Interviewer: What is the target?

Designer: A glyoxalase from the Rhodococcus erythropolis group, possibly just one domain of it. The binder is a nanobody.

Interviewer: These are the starting sequences.

Target: MAFDISALNPKQQEVVAFWQGYNVPGEWRLGATDERGATEVFMKGDGFEWSILIEPNGEMATQERRDGGEWETGIEI

Nanobody: QVQLQESGGGSVQAGGSLRLSCVASGSSFRPFTMDWYRQAPGKQRELVAGISFVGTAKYGDFVKGRFTISRDNAKNTVYLQMDSLKPEDTAVYYCAALGLDENGRFSRYWGHGTQVTVSS

Predicted structure:
Amino acid sequence: MAFDISALNPKQQEVVAFWQGYNVPGEWRLGATDERGATEVFMKGDGFEWSILIEPNGEMATQERRDGGEWETGIEI
Amino acid sequence: QVQLQESGGGSVQAGGSLRLSCVASGSSFRPFTMDWYRQAPGKQRELVAGISFVGTAKYGDFVKGRFTISRDNAKNTVYLQMDSLKPEDTAVYYCAALGLDENGRFSRYWGHGTQVTVSS
């Protein structure tokens, strides 16, 4: 499946592009969007995964986990 | 290695102004957020202001419009313009930045701090 964020607003797209700019190898996946427009994206790398919840104004919260592990909530912006 | 270097601290009389700067350096480091925190002796460290790469800014409640955060993404530099300073603003001001560490984990980095002293 292709990773397509064209439905996200420009600030949310810029946040995704920022994290993609680190060039960490992996596969991006679009998650759910809630009724406020906050959208979750995921990046699955070798042995780990990011979850990035992106608010319409570009604020975000991140979670990460190792394969088979539980999500660790750590960094809020 | 990621390094954050604050500058612009010093002494000023109440009502005066100061401008803090913080430069983030390190190969490959890309700070998403850059923030200012402060800590006075005997008190907890508190958020003063933060700004994301996309320009979203936030401020601690005590700021009440007196401080302005800005950043220059090309220079990986964040600025804090502090106006109408009060003696209670006296503290060590710390720069902080969010990015990835060398293991691909989200991490927050801290500077060494710069002293701001406001005398009445």
């Amino acid at each position: 499946m292709a990773f397509d964020i064209s439905a996200l607003n420009p600030k949310q797209q810029e946040v995704v592009a920022f994290w993609q700019g680190y060039n960490v190898p992996g596969e991006w996946r679009l998650g759910a969007t809630d009724e406020r427009g906050a959208t979750e994206v995921f990046m699955k790398g070798d042995g780990f995964e990011w979850s990035i919840l992106i608010e319409p104004n570009g604020e975000m919260a991140t979670q990460e986990r190792r394969d088979g592990g539980e999500w660790e909530t750590g960094i809020e912006i | 290695q990621v390094q954050l270097q604050e500058s612009g601290g010093g002494s000023v009389q109440a009502g005066g102004s100061l401008r803090l700067s913080c430069v983030a350096s390190g190969s490959s480091f890309r700070p998403f957020t850059m923030d200012w925190y402060r800590q006075a002796p005997g008190k907890q460290r508190e958020l003063v202001a933060g700004i994301s790469f996309v320009g979203t800014a936030k401020y601690g409640d005590f700021v009440k419009g007196r401080f302005t955060i800005s950043r220059d993404n090309a220079k990986n530099t964040v600025y804090l313009q502090m106006d109408s300073l009060k003696p209670e603003d006296t503290a060590v001001y710390y720069c902080a930045a969010l990015g990835l560490d060398e293991n691909g984990r989200f991490s927050r980095y801290w500077g060494h701090g710069t002293q701001v002293t406001v005398s009445s």

Where is the site?

Designer: It spans a target helix bearing F18, W19 and Y22, and strands bearing W50, M60 and I75. Numbering runs sequentially along each chain, not by an antibody scheme. Every structure and binding verdict here is computed, not measured.

Interviewer: Each trial changes the reference, the best nanobody so far. Is T33->I + L100->A a predicted upgrade or downgrade?

Designer: A downgrade, with no reliable pose. In the reference, T33 in CDR1 touches target I77, and L100 in CDR3 lies against target W19, Y22 and W50. Alanine probably leaves that aromatic patch underfilled, though either change could be responsible.

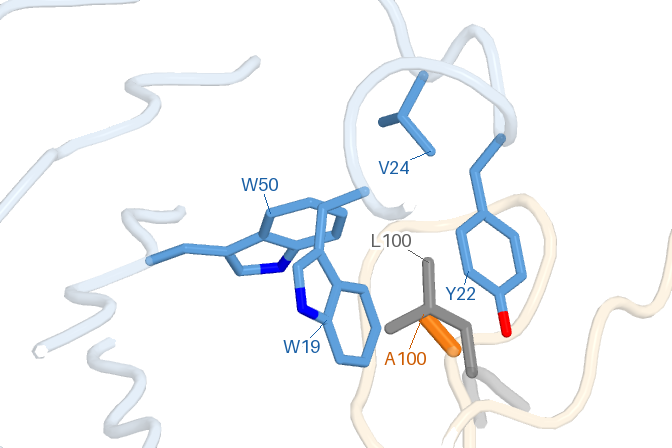
L100->A near target W19, Y22 and W50, with the old side chain gray, the new one orange and target residues blue. Each close-up shows one of several predicted models, with close polar atoms joined by dashes; the description keeps to bonds found in a majority of the models.

Interviewer: Does F32->H + F53->E bring stronger predicted binding?

Designer: No, it weakens greatly, and the pose is uncertain. F32 in CDR1 and F53 in CDR2 both touch target F18, with F32 also reaching W19 and M60. Polar replacements plausibly suit this greasy surface poorly.

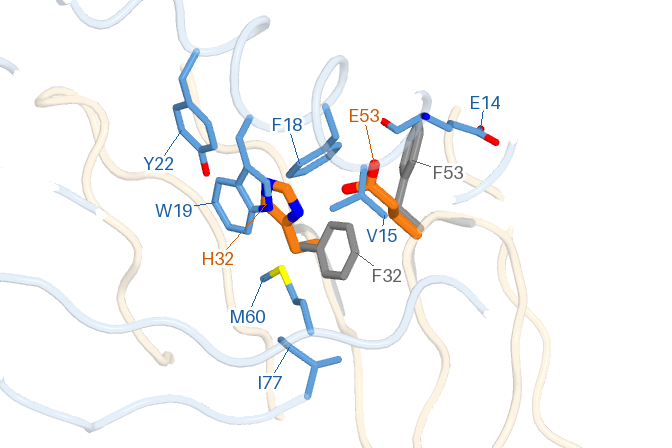
F32->H + F53->E, overlaid on the reference pose, near target F18, W19 and M60.

Interviewer: Does G104->Y + F106->L reduce predicted affinity?

Designer: No, it seems to increase, and this becomes the reference. Both sit in CDR3. Y104 keeps glycine's backbone hydrogen bond to target W50, adds one to R66, and packs against V24, P25 and F48. L106 gives up target W19, I52, T62 and E64, resting on W50, G74 and I75. Covering new hydrophobic surface may help, but the pose also shifts, so neither change gets sole credit.

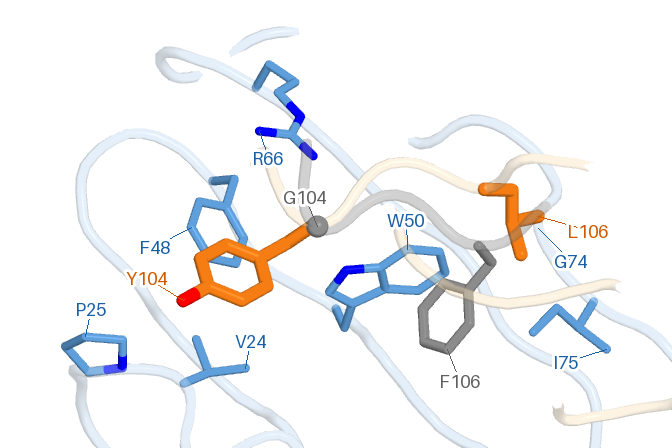
G104->Y + F106->L among target V24, P25, F48, W50 and I75.

Interviewer: Is Y104->S + R105->K an upgrade in the predictions?

Designer: A large downgrade, without a dependable pose. Lysine keeps the positive charge beside target R66, while serine is probably too small and polar to replace tyrosine against target V24 and F48.

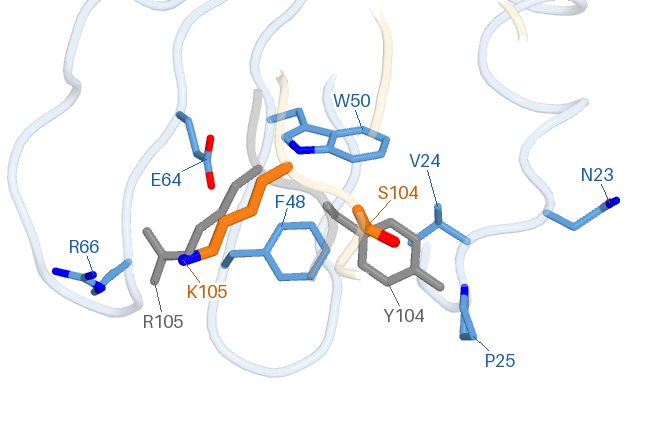
Y104->S + R105->K near target V24, F48 and R66.

Interviewer: Is binding expected to strengthen with F29->L + G99->S?

Designer: No, it weakens. F29 in CDR1 and G99 in CDR3 only graze target Y22. L29 drifts out of steady contact, and S99 hydrogen-bonds to Y22, but binder Y104 loses its bond to target R66. An added hydrogen bond need not mean a net gain.

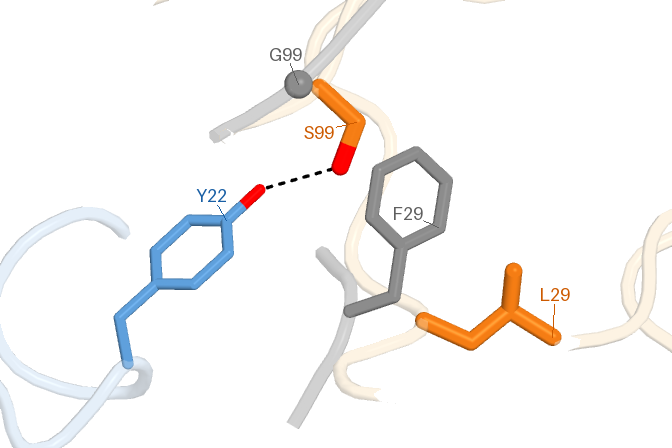
F29->L + G99->S beside target Y22.

Interviewer: Does F32->L + F53->V lower modelled affinity?

Designer: Yes, it seems to. L32 loses target Y22 and I75. F53 spans target V15, F18, M60 and I77, whereas valine reaches only F18. Both stay hydrophobic, so lost reach may be the cost.

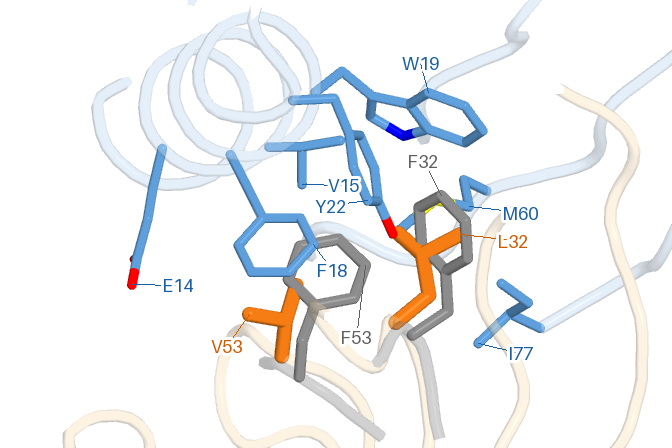
F32->L + F53->V near target V15, F18, Y22 and M60.

Interviewer: How do the predictions rate F32->M + Y104->F?

Designer: As a downgrade. M32 trades target M60 and I75 for I77. F104 still covers target V24 and F48 but loses P25 and the backbone bond to R66. Binder L100 also loses target W19 and its bond to Y22, suggesting CDR3 sits less snugly.

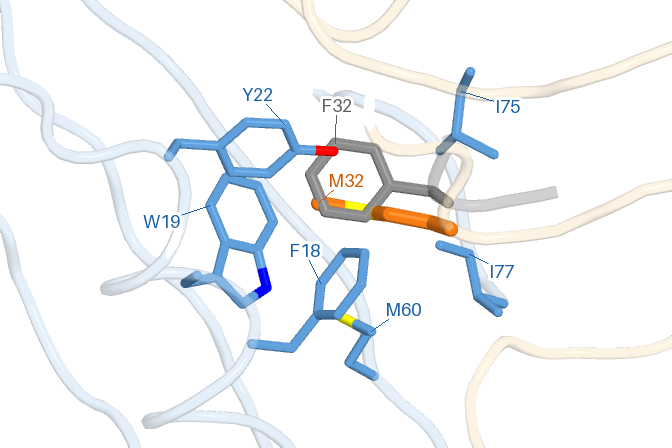
F32->M near target F18, W19, M60 and I77.

Interviewer: Does F53->I + L106->I give stronger computed binding?

Designer: No, it weakens. I53 keeps target V15 and F18 but misses M60 and I77. I106 leaves target W50, G74 and I75 for W19 and T62. Binder R105 gains salt bridges to target E64 and E72, which apparently do not offset the altered packing.

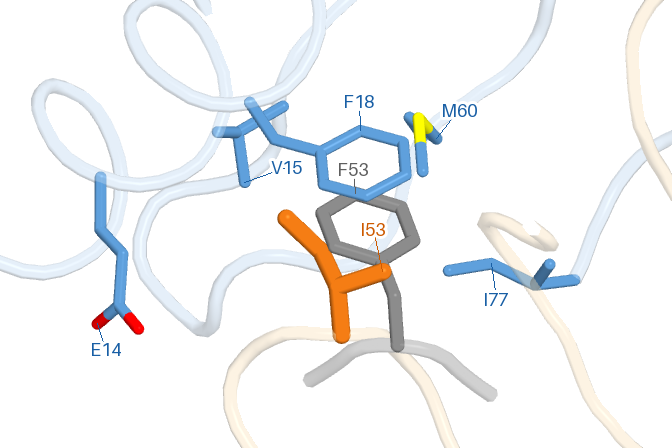
F53->I near target V15, F18, M60 and I77.

Interviewer: Does F32->L + Y104->M cost predicted affinity?

Designer: Yes, it seems to decrease. L32 keeps target F18 and W19 and gains I77, but loses Y22, M60 and I75. Flexible M104 covers target V24 and F48 without P25 or the R66 bond. Binder L100 again loosens its hold, which may contribute.

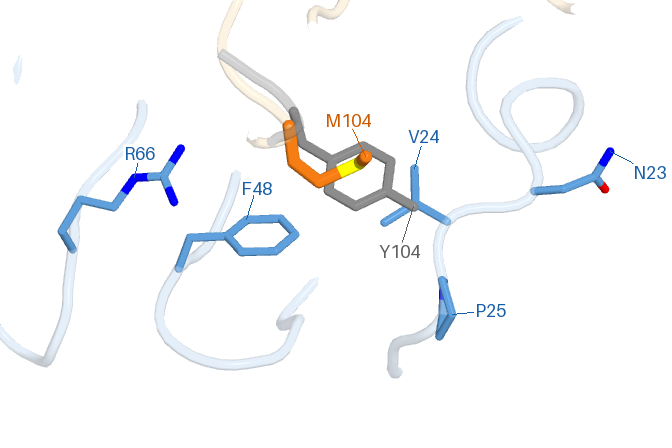
Y104->M near target V24, P25, F48 and R66.

Interviewer: Is F32->H + L106->A a modelled upgrade or downgrade?

Designer: A large downgrade. H32 loses target W19, Y22 and I75, A106 no longer reaches W50, and binder F53 slips off V15, M60 and I77. A polar ring and a shortened side chain together probably leave the hydrophobic surface poorly covered.

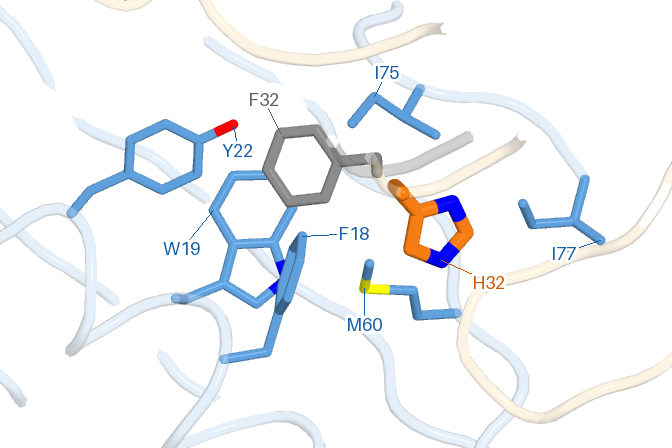
F32->H near target F18, W19 and M60.

Interviewer: Should we expect stronger binding from R30->F + V54->N?

Designer: No, much weaker. R30 in CDR1 lies along target F18, G21 and Y22 and hydrogen-bonds to F18's backbone. Phenylalanine's ring cannot donate that bond, and only the backbone link to Y22 survives. Position 54 in CDR2 makes little contact either way, so I suspect the arginine's loss.

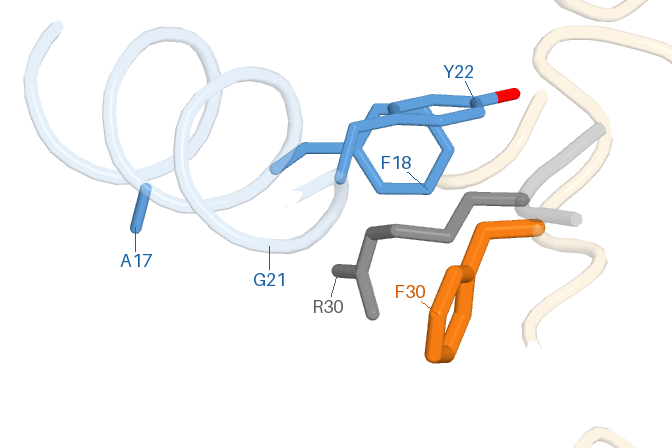
R30->F beside target F18, G21 and Y22.

Interviewer: Does G99->L + Y104->S reduce computed affinity?

Designer: Yes, it seems to fall sharply, and no trustworthy pose emerges. Serine again removes the ring covering target V24, P25 and F48. Leucine might also restrict the loop where glycine brushes target Y22.

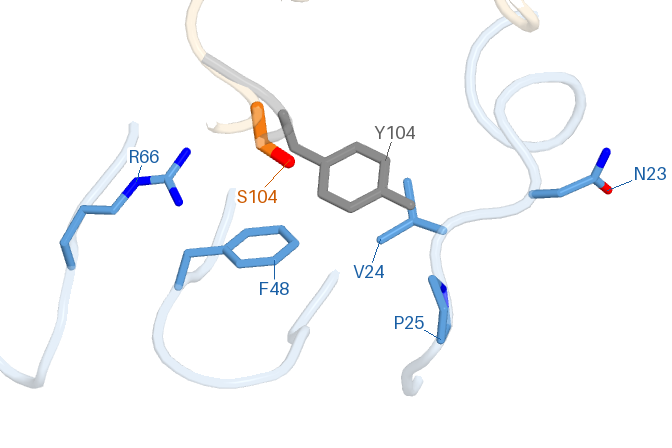
Y104->S, overlaid on the reference pose, near target V24, P25 and F48.

Interviewer: Upgrade or downgrade, as predicted, for S28->T + Y104->R?

Designer: A large downgrade, with the pose unresolved. S28 in CDR1 only skims target Y22. Arginine at 104 would bring positive charge to a hydrophobic patch near target R66, making it the likelier cause.

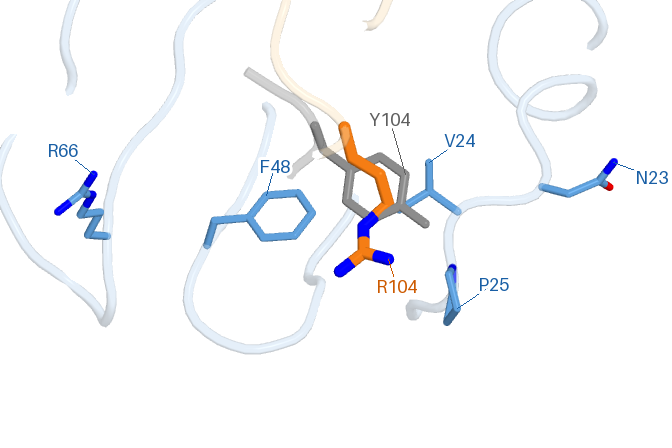
Y104->R near target V24, F48 and R66.

Interviewer: Does S28->H + L100->I strengthen modelled binding?

Designer: No, it weakens greatly. H28 remains peripheral. I100 still touches target W19, Y22 and W50 but loses the backbone bond to Y22, while binder F53 and Y104 also lose contacts. Branching closer to the backbone may reposition the loop.

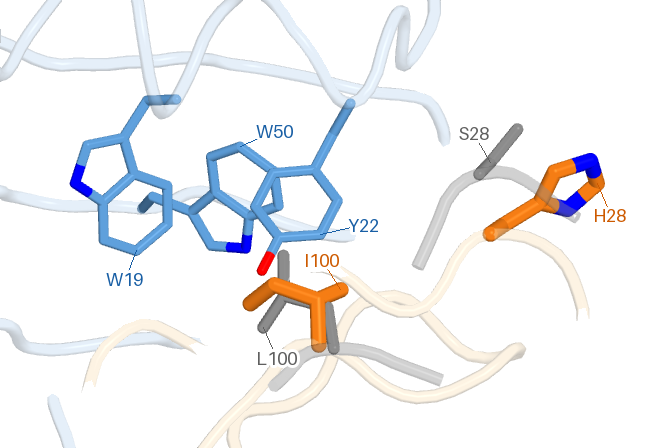
S28->H + L100->I near target W19, Y22 and W50.

Interviewer: Is affinity expected to drop with F32->M + L106->Y?

Designer: No, it seems steady, so the reference stays. M32 loses target M60 and I75. Y106 keeps G74 and I75, swaps W50 for W19, and hydrogen-bonds to T62 on the target. Gains and losses may cancel.

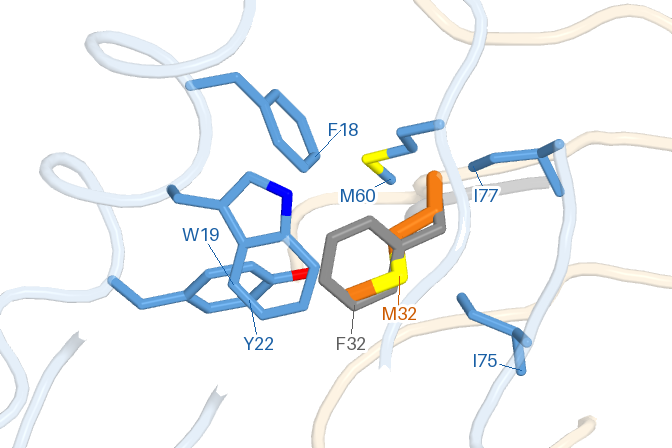
F32->M near target F18, W19 and Y22.

Interviewer: Is F53->H + Y104->W a computed upgrade?

Designer: A large downgrade. H53 retains only target F18. W104 covers V24 and F48 but loses P25 and the R66 bond, so extra bulk buys no extra reach. Histidine's polarity may compound the problem.

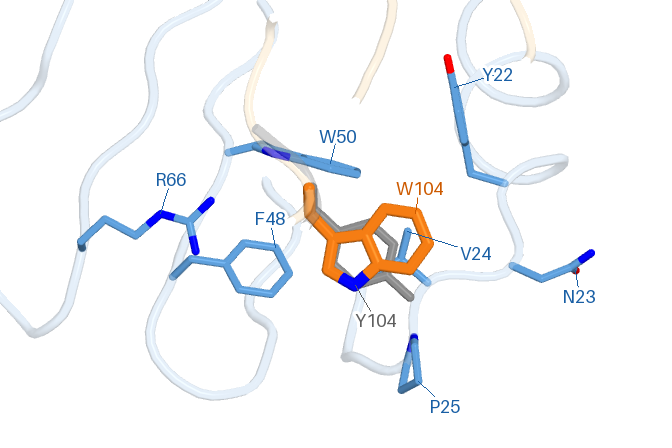
Y104->W near target V24, P25, F48 and R66.

Interviewer: Does V54->I + R105->Q bring stronger predicted binding?

Designer: No, it weakens. I54 packs against target E14 and G58, and glutamine removes the like charge beside target R66, both of which look favorable. Yet position 105 now scarcely touches R66, binder Y104 loses its bond there, and L100 leaves target W19. The contacts don't settle the cause.

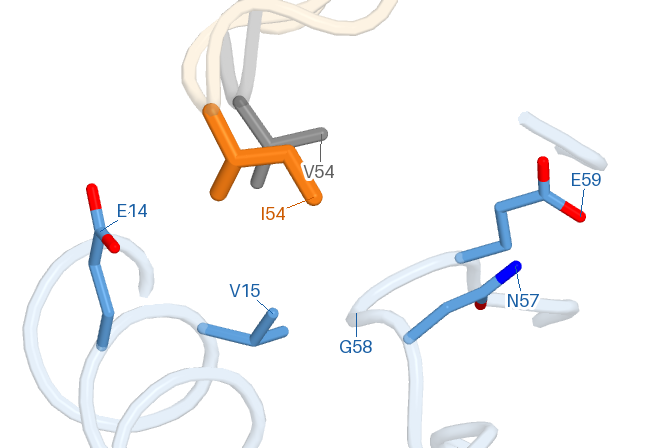
V54->I near target E14 and G58.

Interviewer: Does F32->A + Y104->V reduce modelled affinity?

Designer: No, it seems to increase, making this the reference. A32 touches just target F18 and W19. V104 keeps V24, F48 and the backbone bond to R66, losing P25 and the W50 bond. Binder T33 now meets target I75, while V54 packs against and hydrogen-bonds to target K11. Smaller side chains may let the loops settle differently, though neither change is isolated.

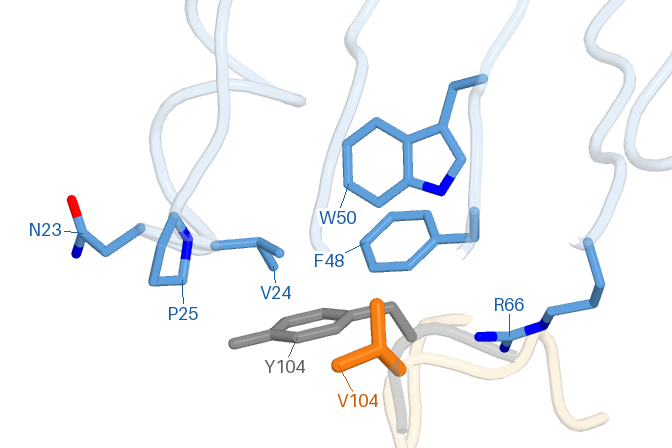
Y104->V near target V24, F48 and R66.

Interviewer: Is T33->Y + V54->L a predicted upgrade or downgrade?

Designer: A large downgrade. Y33 moves from target I75 to I77, and L54 loses K11 and V15. Binder T56 and K58 also let go of target E59, E76 and I77. Added bulk may push CDR2 away.

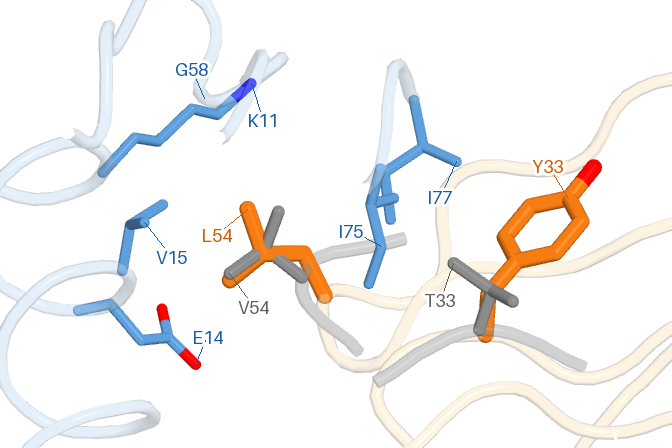
T33->Y + V54->L near target K11, V15, I75 and I77.

Interviewer: Which design is best overall?

Designer: The one carrying F32->A + G104->V + F106->L. It is predicted to bind far better than the start, with a confidently modelled interface.

Final nanobody: QVQLQESGGGSVQAGGSLRLSCVASGSSFRPATMDWYRQAPGKQRELVAGISFVGTAKYGDFVKGRFTISRDNAKNTVYLQMDSLKPEDTAVYYCAALGLDENVRLSRYWGHGTQVTVSS

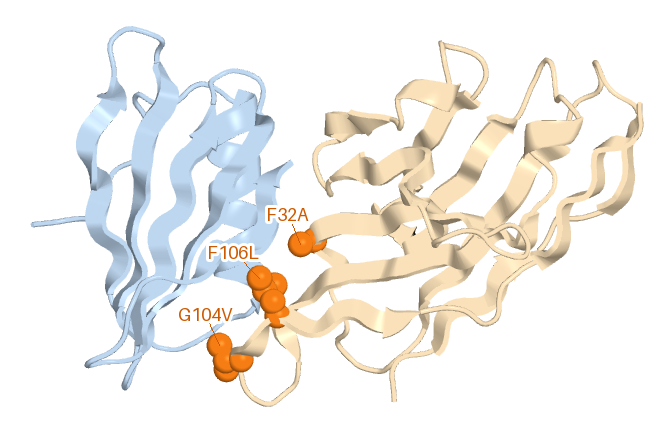
The final complex, with the target pale blue, the binder pale orange and side chains that differ from the start as orange spheres.

Interviewer: What does this target want from a binder?

Designer: The predictions favor well-fitted hydrophobic packing secured by backbone hydrogen bonds. Binder R30 and F53 hold the helix around target F18, and L100 covers target W19, Y22 and W50. Position 104 favors valine or tyrosine against target V24 and F48, with its backbone bonded to R66. Leucine suits 106, over target G74 and I75, and tyrosine may be tolerated. Position 32 can be as small as alanine, at least alongside V104, while compact T33 and V54 reach target I75 and K11.

The predictions disfavor histidine at 32, polar or smaller residues at 53, serine or arginine at 104, replacing R30 or L100, and enlarging 33 and 54 together. Since the changes all come in pairs, these preferences for individual positions remain inferences.